# Shaping a helical minibinder against UreE

The starting design is a 67-residue minibinder whose two helices, joined by a loop, lie against urease accessory protein UreE from Bacteroidota. The target sequence may cover just one domain of that protein.

Starting design: SELRDVELNMRDTIELVARFARGARLYAAQNGGFSRSEEAEVRAAFREMEDDYRQDQARREYLLRLQ

Target: MLVKEKIGNLSTIDTGNKTIDWLNLEWYETGKRIMHKRSQSGVEVIMKFLNENQNLTQGDVLYQDSESVIAINIQPCEVLIIRPQNMYQMACICYEIGNKHLPLFYEDEEVLVAYDAPLFRLIASSGYQVEKGERKLISPLKTTVAAHGHSGNGETLFSKIMRLTNPQE

Folding the sequences together gives this model.
């Protein structure tokens, strides 16, 4: 099946007694525009988000019929779990990881980053409370302020460019 | 199969790159080129698509060795 946009999320739509057919994604796949995947029931799902990036997250619904729902399940992965003891440690950790251009996640007073053995040794040797664990990386720490004064429709440059070559239906 | 899915991703990514490149040329022609910020966005989009392709390429190599 072809999916051009997400329908909603399991947290906001009524699925009643329908069966949830999970589609597994790695955390680093949620921003991709093109994905060929198979749901747990074996349904081929072709995702093509060519106009607007959908930025998929846990529980996003791609398809619904009378009997079933296809929804996103973000896979757990190996992570570093950093527990800053004060705001100074929080600032230092965000600065150090930001300097490495690594995605940061923050949830429940924990700073999460995908596991990296050299990074683990560096952070541990620096005296932070850190451990290896398994988590779903869902809540990215946003460090970029959105641009002001964009066009009246808020359309991205990517979408404008793609429209120039998009055949009309 | 996963191998087929990866190969389809690679093909579709090449098609996306080609389509985006055509659109970028048309956009530049209509607007007298790109601003500095627009040029950076276009370069970032190409880099993202290249990274996706290389990731699938590496995955394809791995899956072929398992056969």

Helix 1 makes most of the contacts. Near its beginning, Asp5, Leu8, Asn9 and Asp12 gather around the target's His36, which sits on a strand. Leu16 reaches between that strand and a target helix, whose hydrophobic face (Leu157, Phe158, Ile161, Met162 and Leu164) is covered by the binder's Phe20, Ala24, Leu26 and Tyr27. Helix 2 runs back alongside, toward the target's Lys32 and Tyr28.

All structures and binding effects described here are computed predictions, not experimental findings. Each step mutates the template, meaning the best design so far, and is judged against it.

## The start of helix 2 and the face of helix 1

Step 1 makes S37D early in helix 2, where Ser37 has no consistent contact with the target. The mutation is predicted to be tolerated, with no real gain or loss. Asp37 finds no regular partner either, which probably explains why the charge matters so little. The template keeps its serine.

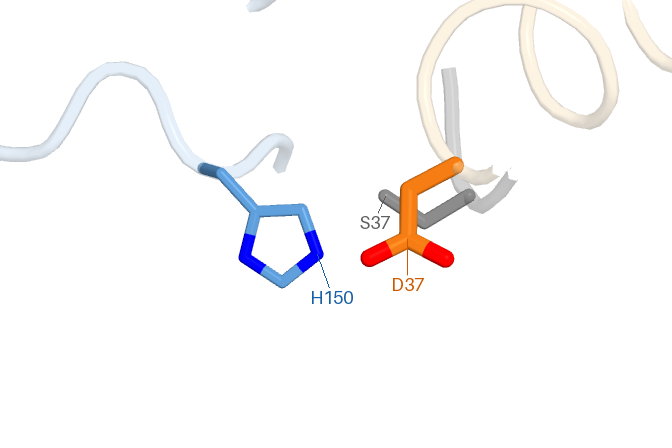
S37D is shown near the target's His150, with the old side chain in gray, the new one in orange and the target residue in blue. These views use one predicted model apiece and draw its polar contacts as dashes; the text counts only contacts that most of the models share.

Step 2 combines N9E and R22E on helix 1. Asn9 rests against the target's His36 and hydrogen-bonds to its backbone, while Arg22 only grazes the target's Thr165. The pair is predicted to be highly advantageous, and both mutations enter the template.

Glu9 keeps the backbone hydrogen bond, lies along the target's Ile34, Met35 and His36, and forms a salt bridge with its Lys32. Glu22 settles against target Thr165. In exchange, binder Asp12 loses its contact with target Ile34, and binder Gln55 its hydrogen bond to Lys32. Glutamate is longer than asparagine and negatively charged, which plausibly suits a site beside a lysine, but neither mutation can be credited alone.

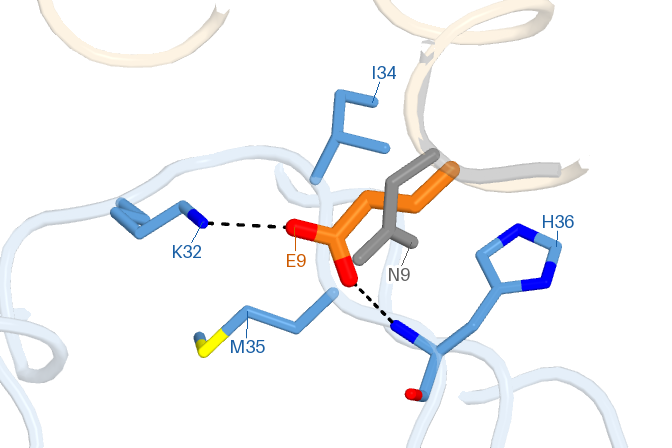
N9E is shown with the target's Lys32, Ile34, Met35 and His36.

## Beside the target's helix

Step 3 pairs F34L in the binder's loop with Q57K in helix 2. Phe34 brushes the target's Ile161, and Gln57 has no regular partner on the target. This variant is predicted to bind far more weakly and is dropped. It cannot be placed on the target with confidence. The sparse original contacts do not explain so large an effect, though one of these residues may support the binder's own fold.

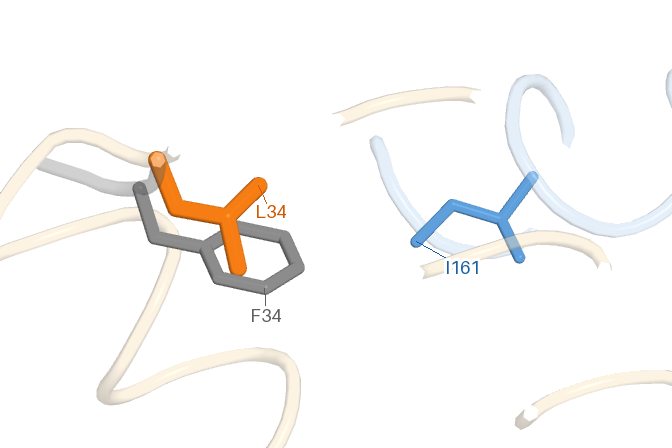
F34L is shown beside the target's Ile161.

Step 4 introduces R19M. Arg19, on helix 1, lies against the target's Met162, Thr165 and Asn166, hydrogen-bonding to Thr165 and the backbone of Met162. The change is predicted to be damaging, so arginine stays. Met19 still touches Met162 and Asn166 and has a backbone hydrogen bond to Thr165, but the bond to Met162 is gone. The end of a helix exposes carbonyl oxygens, and methionine's side chain has no hydrogen bond to donate to them, a likely reason for the loss.

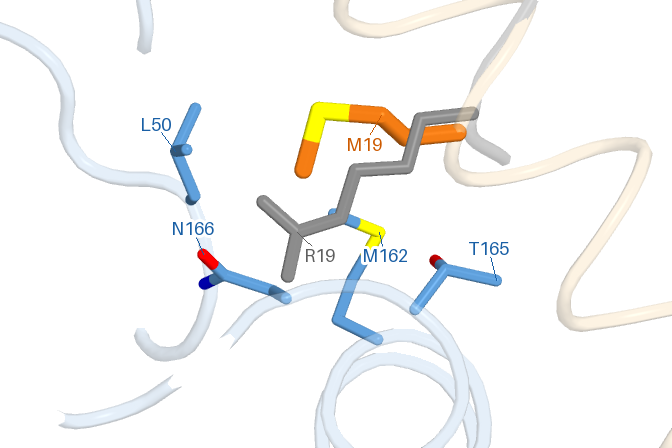
R19M is shown among the target's Leu50, Met162, Thr165 and Asn166.

## Around the target's His36 and Lys32

Step 5 brings in two aromatics, D12Y and D52W. Asp12 hydrogen-bonds to the target's His36 and pairs with its Lys48, while Asp52 on helix 2 leans on its Lys32. The variant is predicted to bind more weakly and is set aside.

Neither ring finds a lasting contact, and the binder shifts. Its Arg11 now hydrogen-bonds to the target backbone at Tyr106, Ser139 and Pro140, while the template's salt bridges from Asp5 to target Arg38 and from Glu9 to target Lys32 disappear. One or both of the replaced aspartates may help align the binder on this positively charged surface.

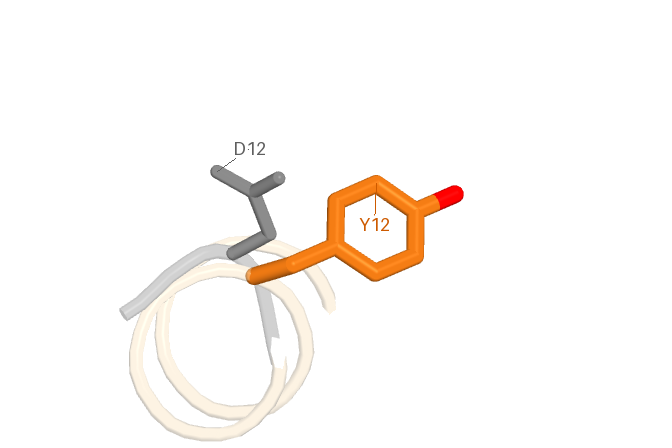
D12Y is shown with the old binder laid onto the new pose and no target residue close enough to draw.

Step 6 makes L8H and R59W. Leu8 sits against the target's His36, whereas Arg59 on helix 2 does not consistently meet the target. Together the mutations are predicted to be tolerated, without improving on the template, which stays as it is. Neither new residue holds a target contact, and the binder adopts a different pose. The even result therefore says little about how histidine would fit the original arrangement.

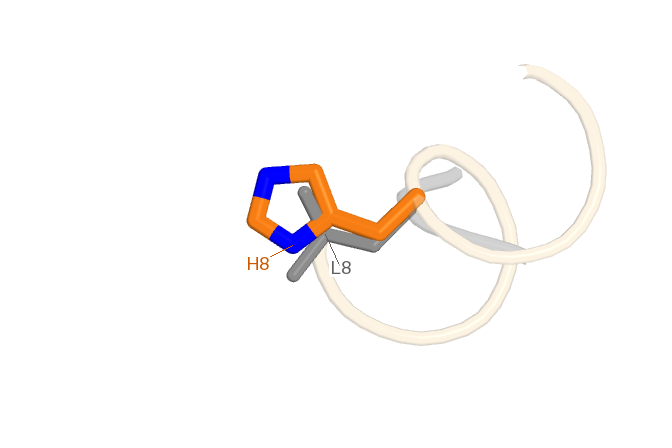
L8H is shown with the old binder overlaid on the new pose and no target residue near enough to draw.

## The side of helix 2

Step 7 combines M49F with D56N. Met49 lightly touches the target's Phe158, and Asp56 forms a salt bridge with its Lys32. The combination is predicted to be severely damaging and is not kept. No reliable placement emerges for the binder. Neutral asparagine cannot make a salt bridge, and phenylalanine is bulkier than methionine, so either change could contribute.

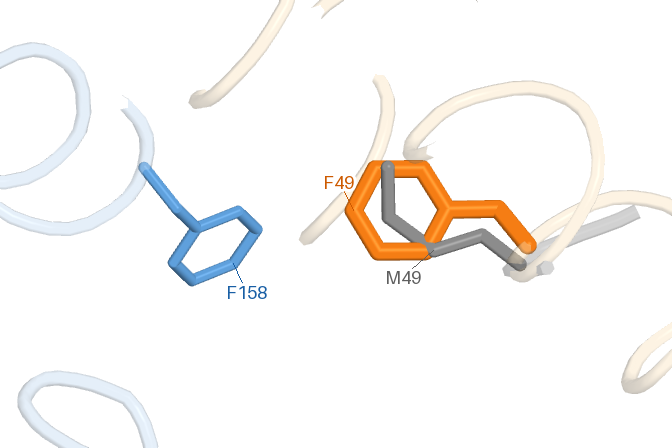
M49F, from the double mutant, is shown with the target's Phe158.

Step 8 makes M49F alone, replacing the same light contact with target Phe158 while leaving binder Asp56 intact. Binding is predicted to be far weaker, and Met49 stays. Phe49 does press against Phe158, but binder Arg19 loses its hold on target Thr165 and its hydrogen bond to the Met162 backbone. The rigid ring may nudge the target helix away from Arg19. M49F is thus enough for a large loss, which leaves the cost of D56N unknown.

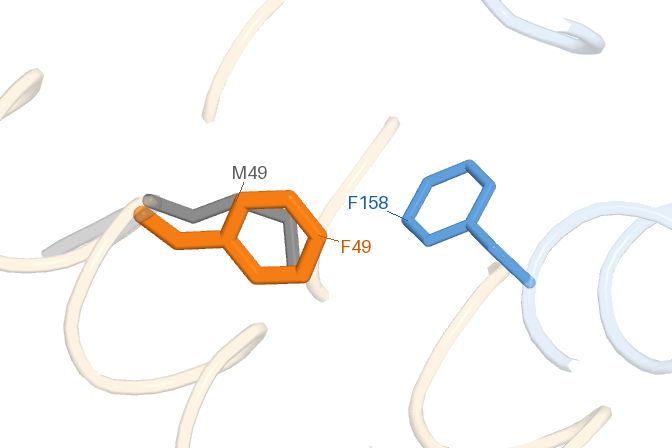
The single mutation M49F is shown beside the target's Phe158.

Step 9 introduces T13I and D52L. Thr13 on helix 1 just reaches the target's Ile34, and Asp52 rests on its Lys32. The variant is predicted to bind much more weakly and is discarded. Neither hydrophobic replacement keeps a target contact. As in step 5, the binder shifts, its Arg11 finds the target backbone, and its Asp5 and Glu9 lose their salt bridges. Both steps remove Asp52, which suggests that an acid near Lys32 helps hold the pose, though neither isolates it.

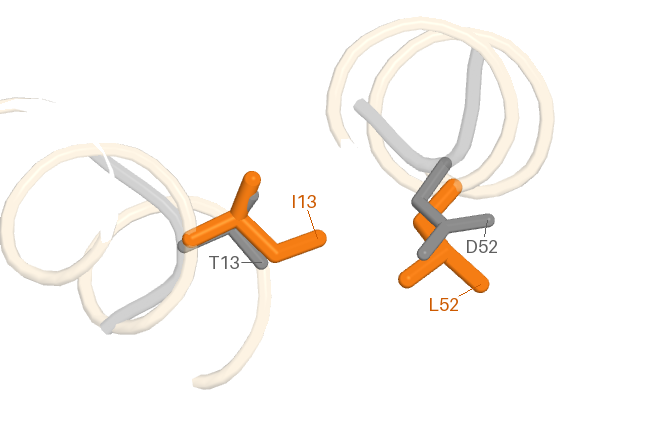
D52L and T13I are shown with the old binder laid onto the new pose and no target residue close enough to draw.

## The hydrophobic patch and its neighbors

Step 10 makes F20I and E22R. Phe20 nestles among the target's Phe158, Ile161 and Met162, and Glu22 lies against its Thr165. The pair is predicted to be very damaging, leaving the template unchanged. The binder's position becomes uncertain, so there are no new contacts to interpret. Isoleucine may fill the patch less well than a broad ring, but E22R also undoes part of step 2.

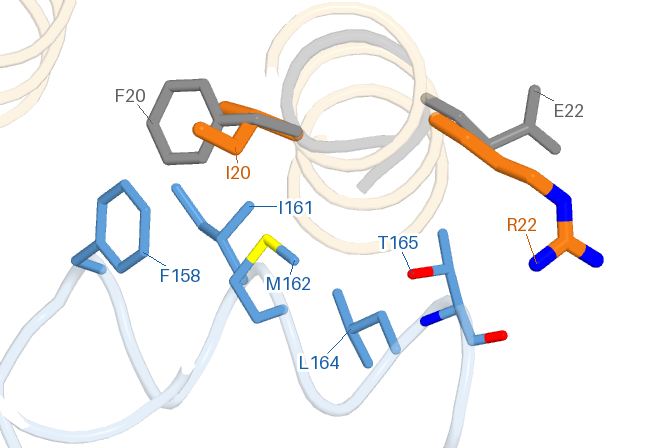
F20I and E22R are shown with the variant laid onto the earlier design's pose, beside the target's Phe158, Ile161, Met162, Leu164 and Thr165.

Step 11 pairs A24Y with D56W. Ala24 sits against the target's Ile161, while Asp56 pairs with its Lys32. Much weaker binding is predicted, and neither mutation is carried forward. Tyr24 touches the target's Ile161 and Tyr95, but Trp56 has no stable partner. The binder shifts, bringing its Arg11 to the target backbone and its Ile14 to target Met87, and the salt bridges of its Asp5 and Glu9 break. Added bulk, the missing charge or both could be responsible.

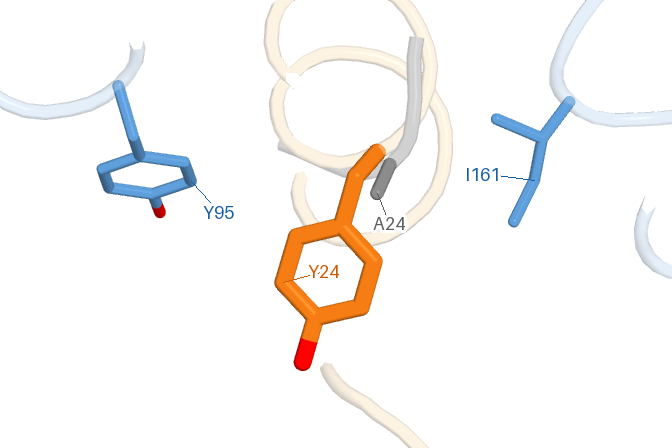
A24Y is shown with the target's Tyr95 and Ile161, the old binder laid onto the new pose.

Step 12 combines T13I and F20L, altering the faint contact with target Ile34 and the ring that meets target Phe158, Ile161 and Met162. This variant is predicted to bind far more weakly and is rejected. It has no dependable modelled position. Leucine preserves hydrophobic character, so the ring's size and shape may matter, although T13I also appears in the large loss of step 9.

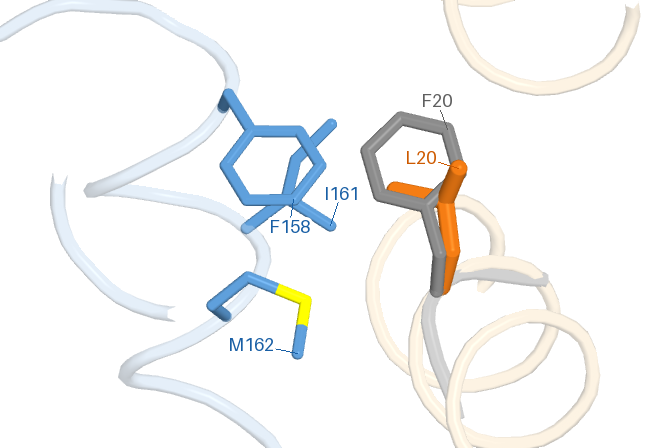
F20L is shown with the target's Phe158, Ile161 and Met162.

Step 13 makes D5S and F20I. Asp5 forms a salt bridge with the target's Arg38 while lying near its like-charged Glu44, and Phe20 occupies the hydrophobic patch. The mutations are predicted to be strongly damaging, so the template stands. In a different pose, Ser5 has no regular contact, and Ile20 reaches target Phe158 and Met162 but misses Ile161. Any relief from repulsion seems outweighed. Every replacement of Phe20 so far accompanies a large loss, though always with a second mutation.

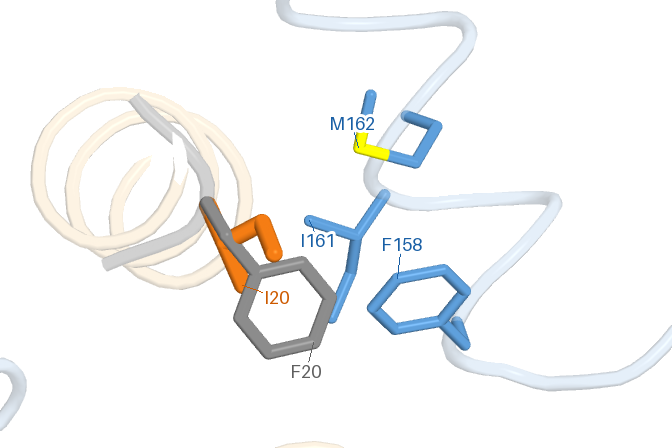
F20I is shown with the target's Phe158, Ile161 and Met162, the old binder overlaid on the new pose.

Step 14 introduces L8Q and A24I, where Leu8 touches the target's His36 and Ala24 its Ile161. The result is predicted to bind much more weakly and is not retained. Where this binder sits is unclear, and so is the cause. Glutamine gives up a hydrophobic contact surface, while isoleucine is bulkier than alanine and less favorable in a helix.

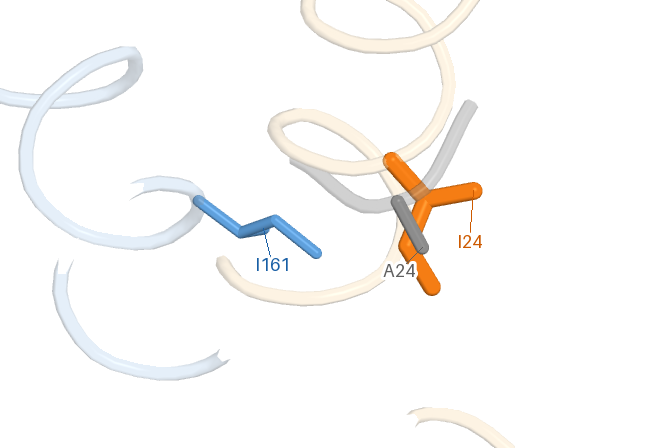
A24I is shown next to the target's Ile161.

## In and around the edges of the interface

Step 15 makes I14E on helix 1, at a residue with no sustained target contact in the template. The variant is predicted to bind more tightly and becomes the new template. Glu14 has no sustained contact either, so the interface does not explain the gain. Glutamate might stabilize the binder's helix, perhaps through its own Arg11 one turn away, or make its overall charge better suited to the basic residues at this site.

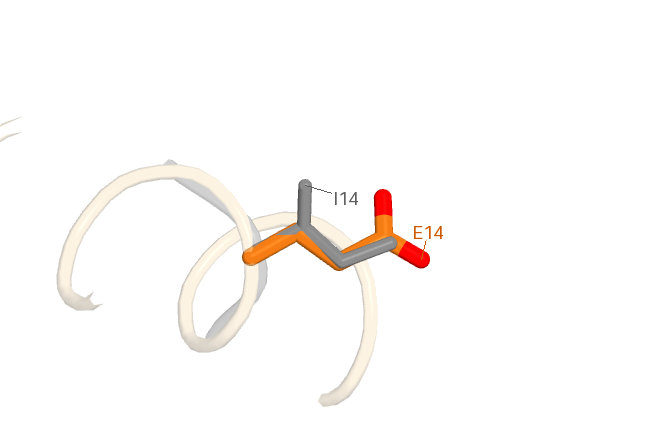
I14E is shown with no target residue close enough to draw.

Step 16 changes neighbors on helix 2 with Q55E and D56H. Gln55 lies against the target's Tyr28, and Asp56 pairs with its Lys32. The exchange is predicted to be highly damaging and is dropped.

Glu55 forms a salt bridge with Lys32 in place of the Tyr28 contact, while His56 only skims the target's Lys32 and Ile34. Binder Asp12 regains contact with Ile34, but binder Glu9 loses its bridge to Lys32. The arrangement of acids around this lysine seems to matter, since a new salt bridge does not make up for what is lost.

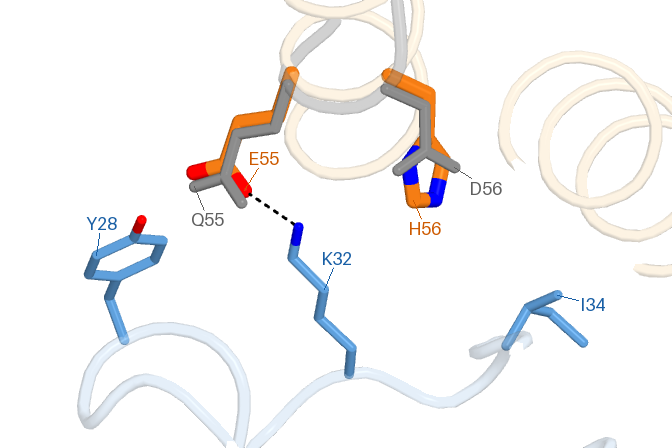
Q55E and D56H are shown with the target's Tyr28, Lys32 and Ile34.

Step 17 pairs R19E with A24I. In the current template, Arg19 touches the target's Met162 and Asn166 and hydrogen-bonds to its Thr165, while Ala24 meets its Ile161. Weaker binding is predicted, and the template is unchanged. Ile24 maintains the contact with Ile161, but Glu19 only just reaches Met162 and Thr165. This fits the suggestion from step 4 that position 19 benefits from a long hydrogen-bond donor, although A24I may share the cost.

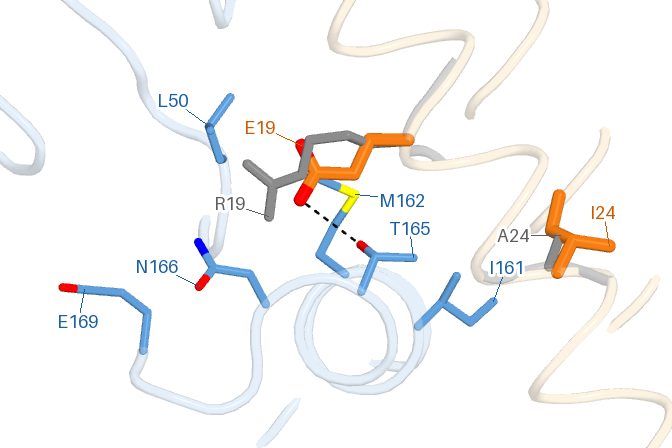
R19E and A24I are shown with the target's Leu50, Ile161, Met162, Thr165, Asn166 and Glu169.

## Between the target's Arg33 and Phe158

Step 18 makes L16Y and E41I. Leu16 is surrounded by the target's Arg33, Ile34, Leu50 and Met162, and Glu41 on helix 2 rests on its Leu157. The pair is predicted to be damaging and is left behind.

Tyr16 keeps leucine's contacts, adds target Phe158 and hydrogen-bonds to Arg33. Ile41 touches the target's Gly149 and Leu157, and binder Met49 now sits against Phe158. These richer contacts do not explain the loss. Fitting a larger, partly polar ring at position 16 may carry a cost, as may removing the charge at 41.

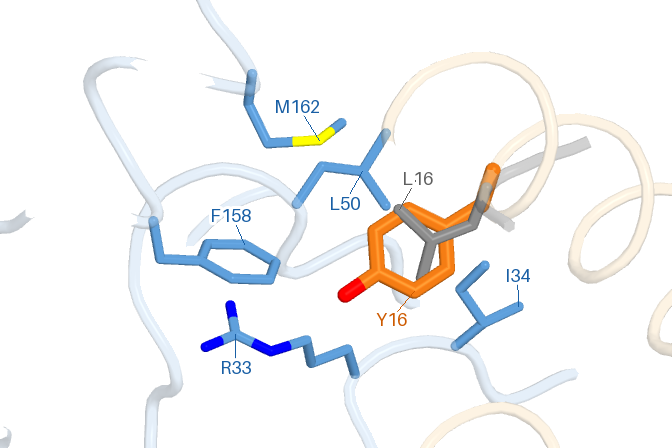
L16Y is shown among the target's Arg33, Ile34, Leu50, Phe158 and Met162.

Step 19 combines L8Y and M49R. Leu8 leans on the target's His36, and Met49 grazes its Phe158. The variant is predicted to bind more weakly, so neither mutation is kept. Tyr8 makes only glancing contact with His36, while Arg49 places a positive charge near the target's Arg33. Repulsion and looser packing are both plausible contributors.

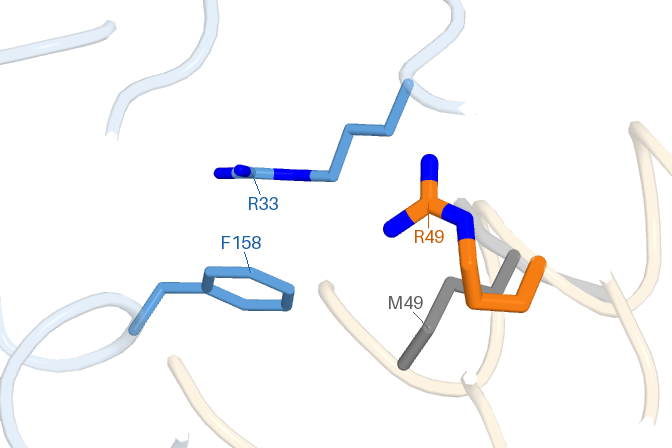
M49R is shown with the target's Arg33 and Phe158.

## The whole interface

The best design overall is the template from step 15, carrying N9E, I14E and R22E. It is predicted to bind far more tightly than the starting design, and its interface is modelled with confidence.

Final design: SELRDVELEMRDTEELVARFAEGARLYAAQNGGFSRSEEAEVRAAFREMEDDYRQDQARREYLLRLQ

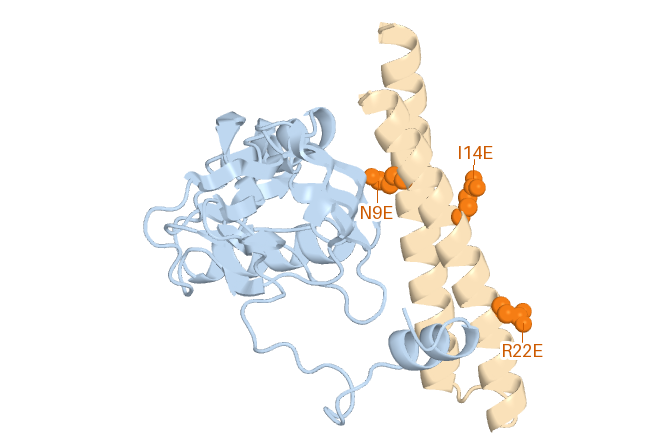
The final complex is shown with the target in pale blue, the binder in pale orange and the side chains that differ from the start as orange spheres.

Along the target's strands and the neighboring loop, the predictions favor precisely placed acids. The binder's Asp5 pairs with target Arg38, its Asp12 with Lys48, and its Glu9 and Asp56 with Lys32, with its Asp52 close by. Glu9 and Asp12 also hydrogen-bond to target His36. Outside the contact surface, glutamate is favored over isoleucine at binder position 14.

Against the target's helix, the favored binder keeps a hydrophobic face, with leucine at 16, phenylalanine at 20 and a small alanine at 24, continued by Leu26 and Tyr27, which are never varied. Arginine at 19 supplies reach and hydrogen bonding at the end of that helix, and glutamate at 22 rests on target Thr165. Many of these preferences come from paired mutations, so the evidence is most direct for Glu14, Arg19 and Met49.

The predictions argue against swapping the interface aspartates for bulky or hydrophobic residues, shrinking Phe20, or placing phenylalanine at 49, and possibly against a positive charge near target Arg33. They favor a binder that holds the charged patch and the hydrophobic helix together, since a contact gained in one spot can cost more elsewhere.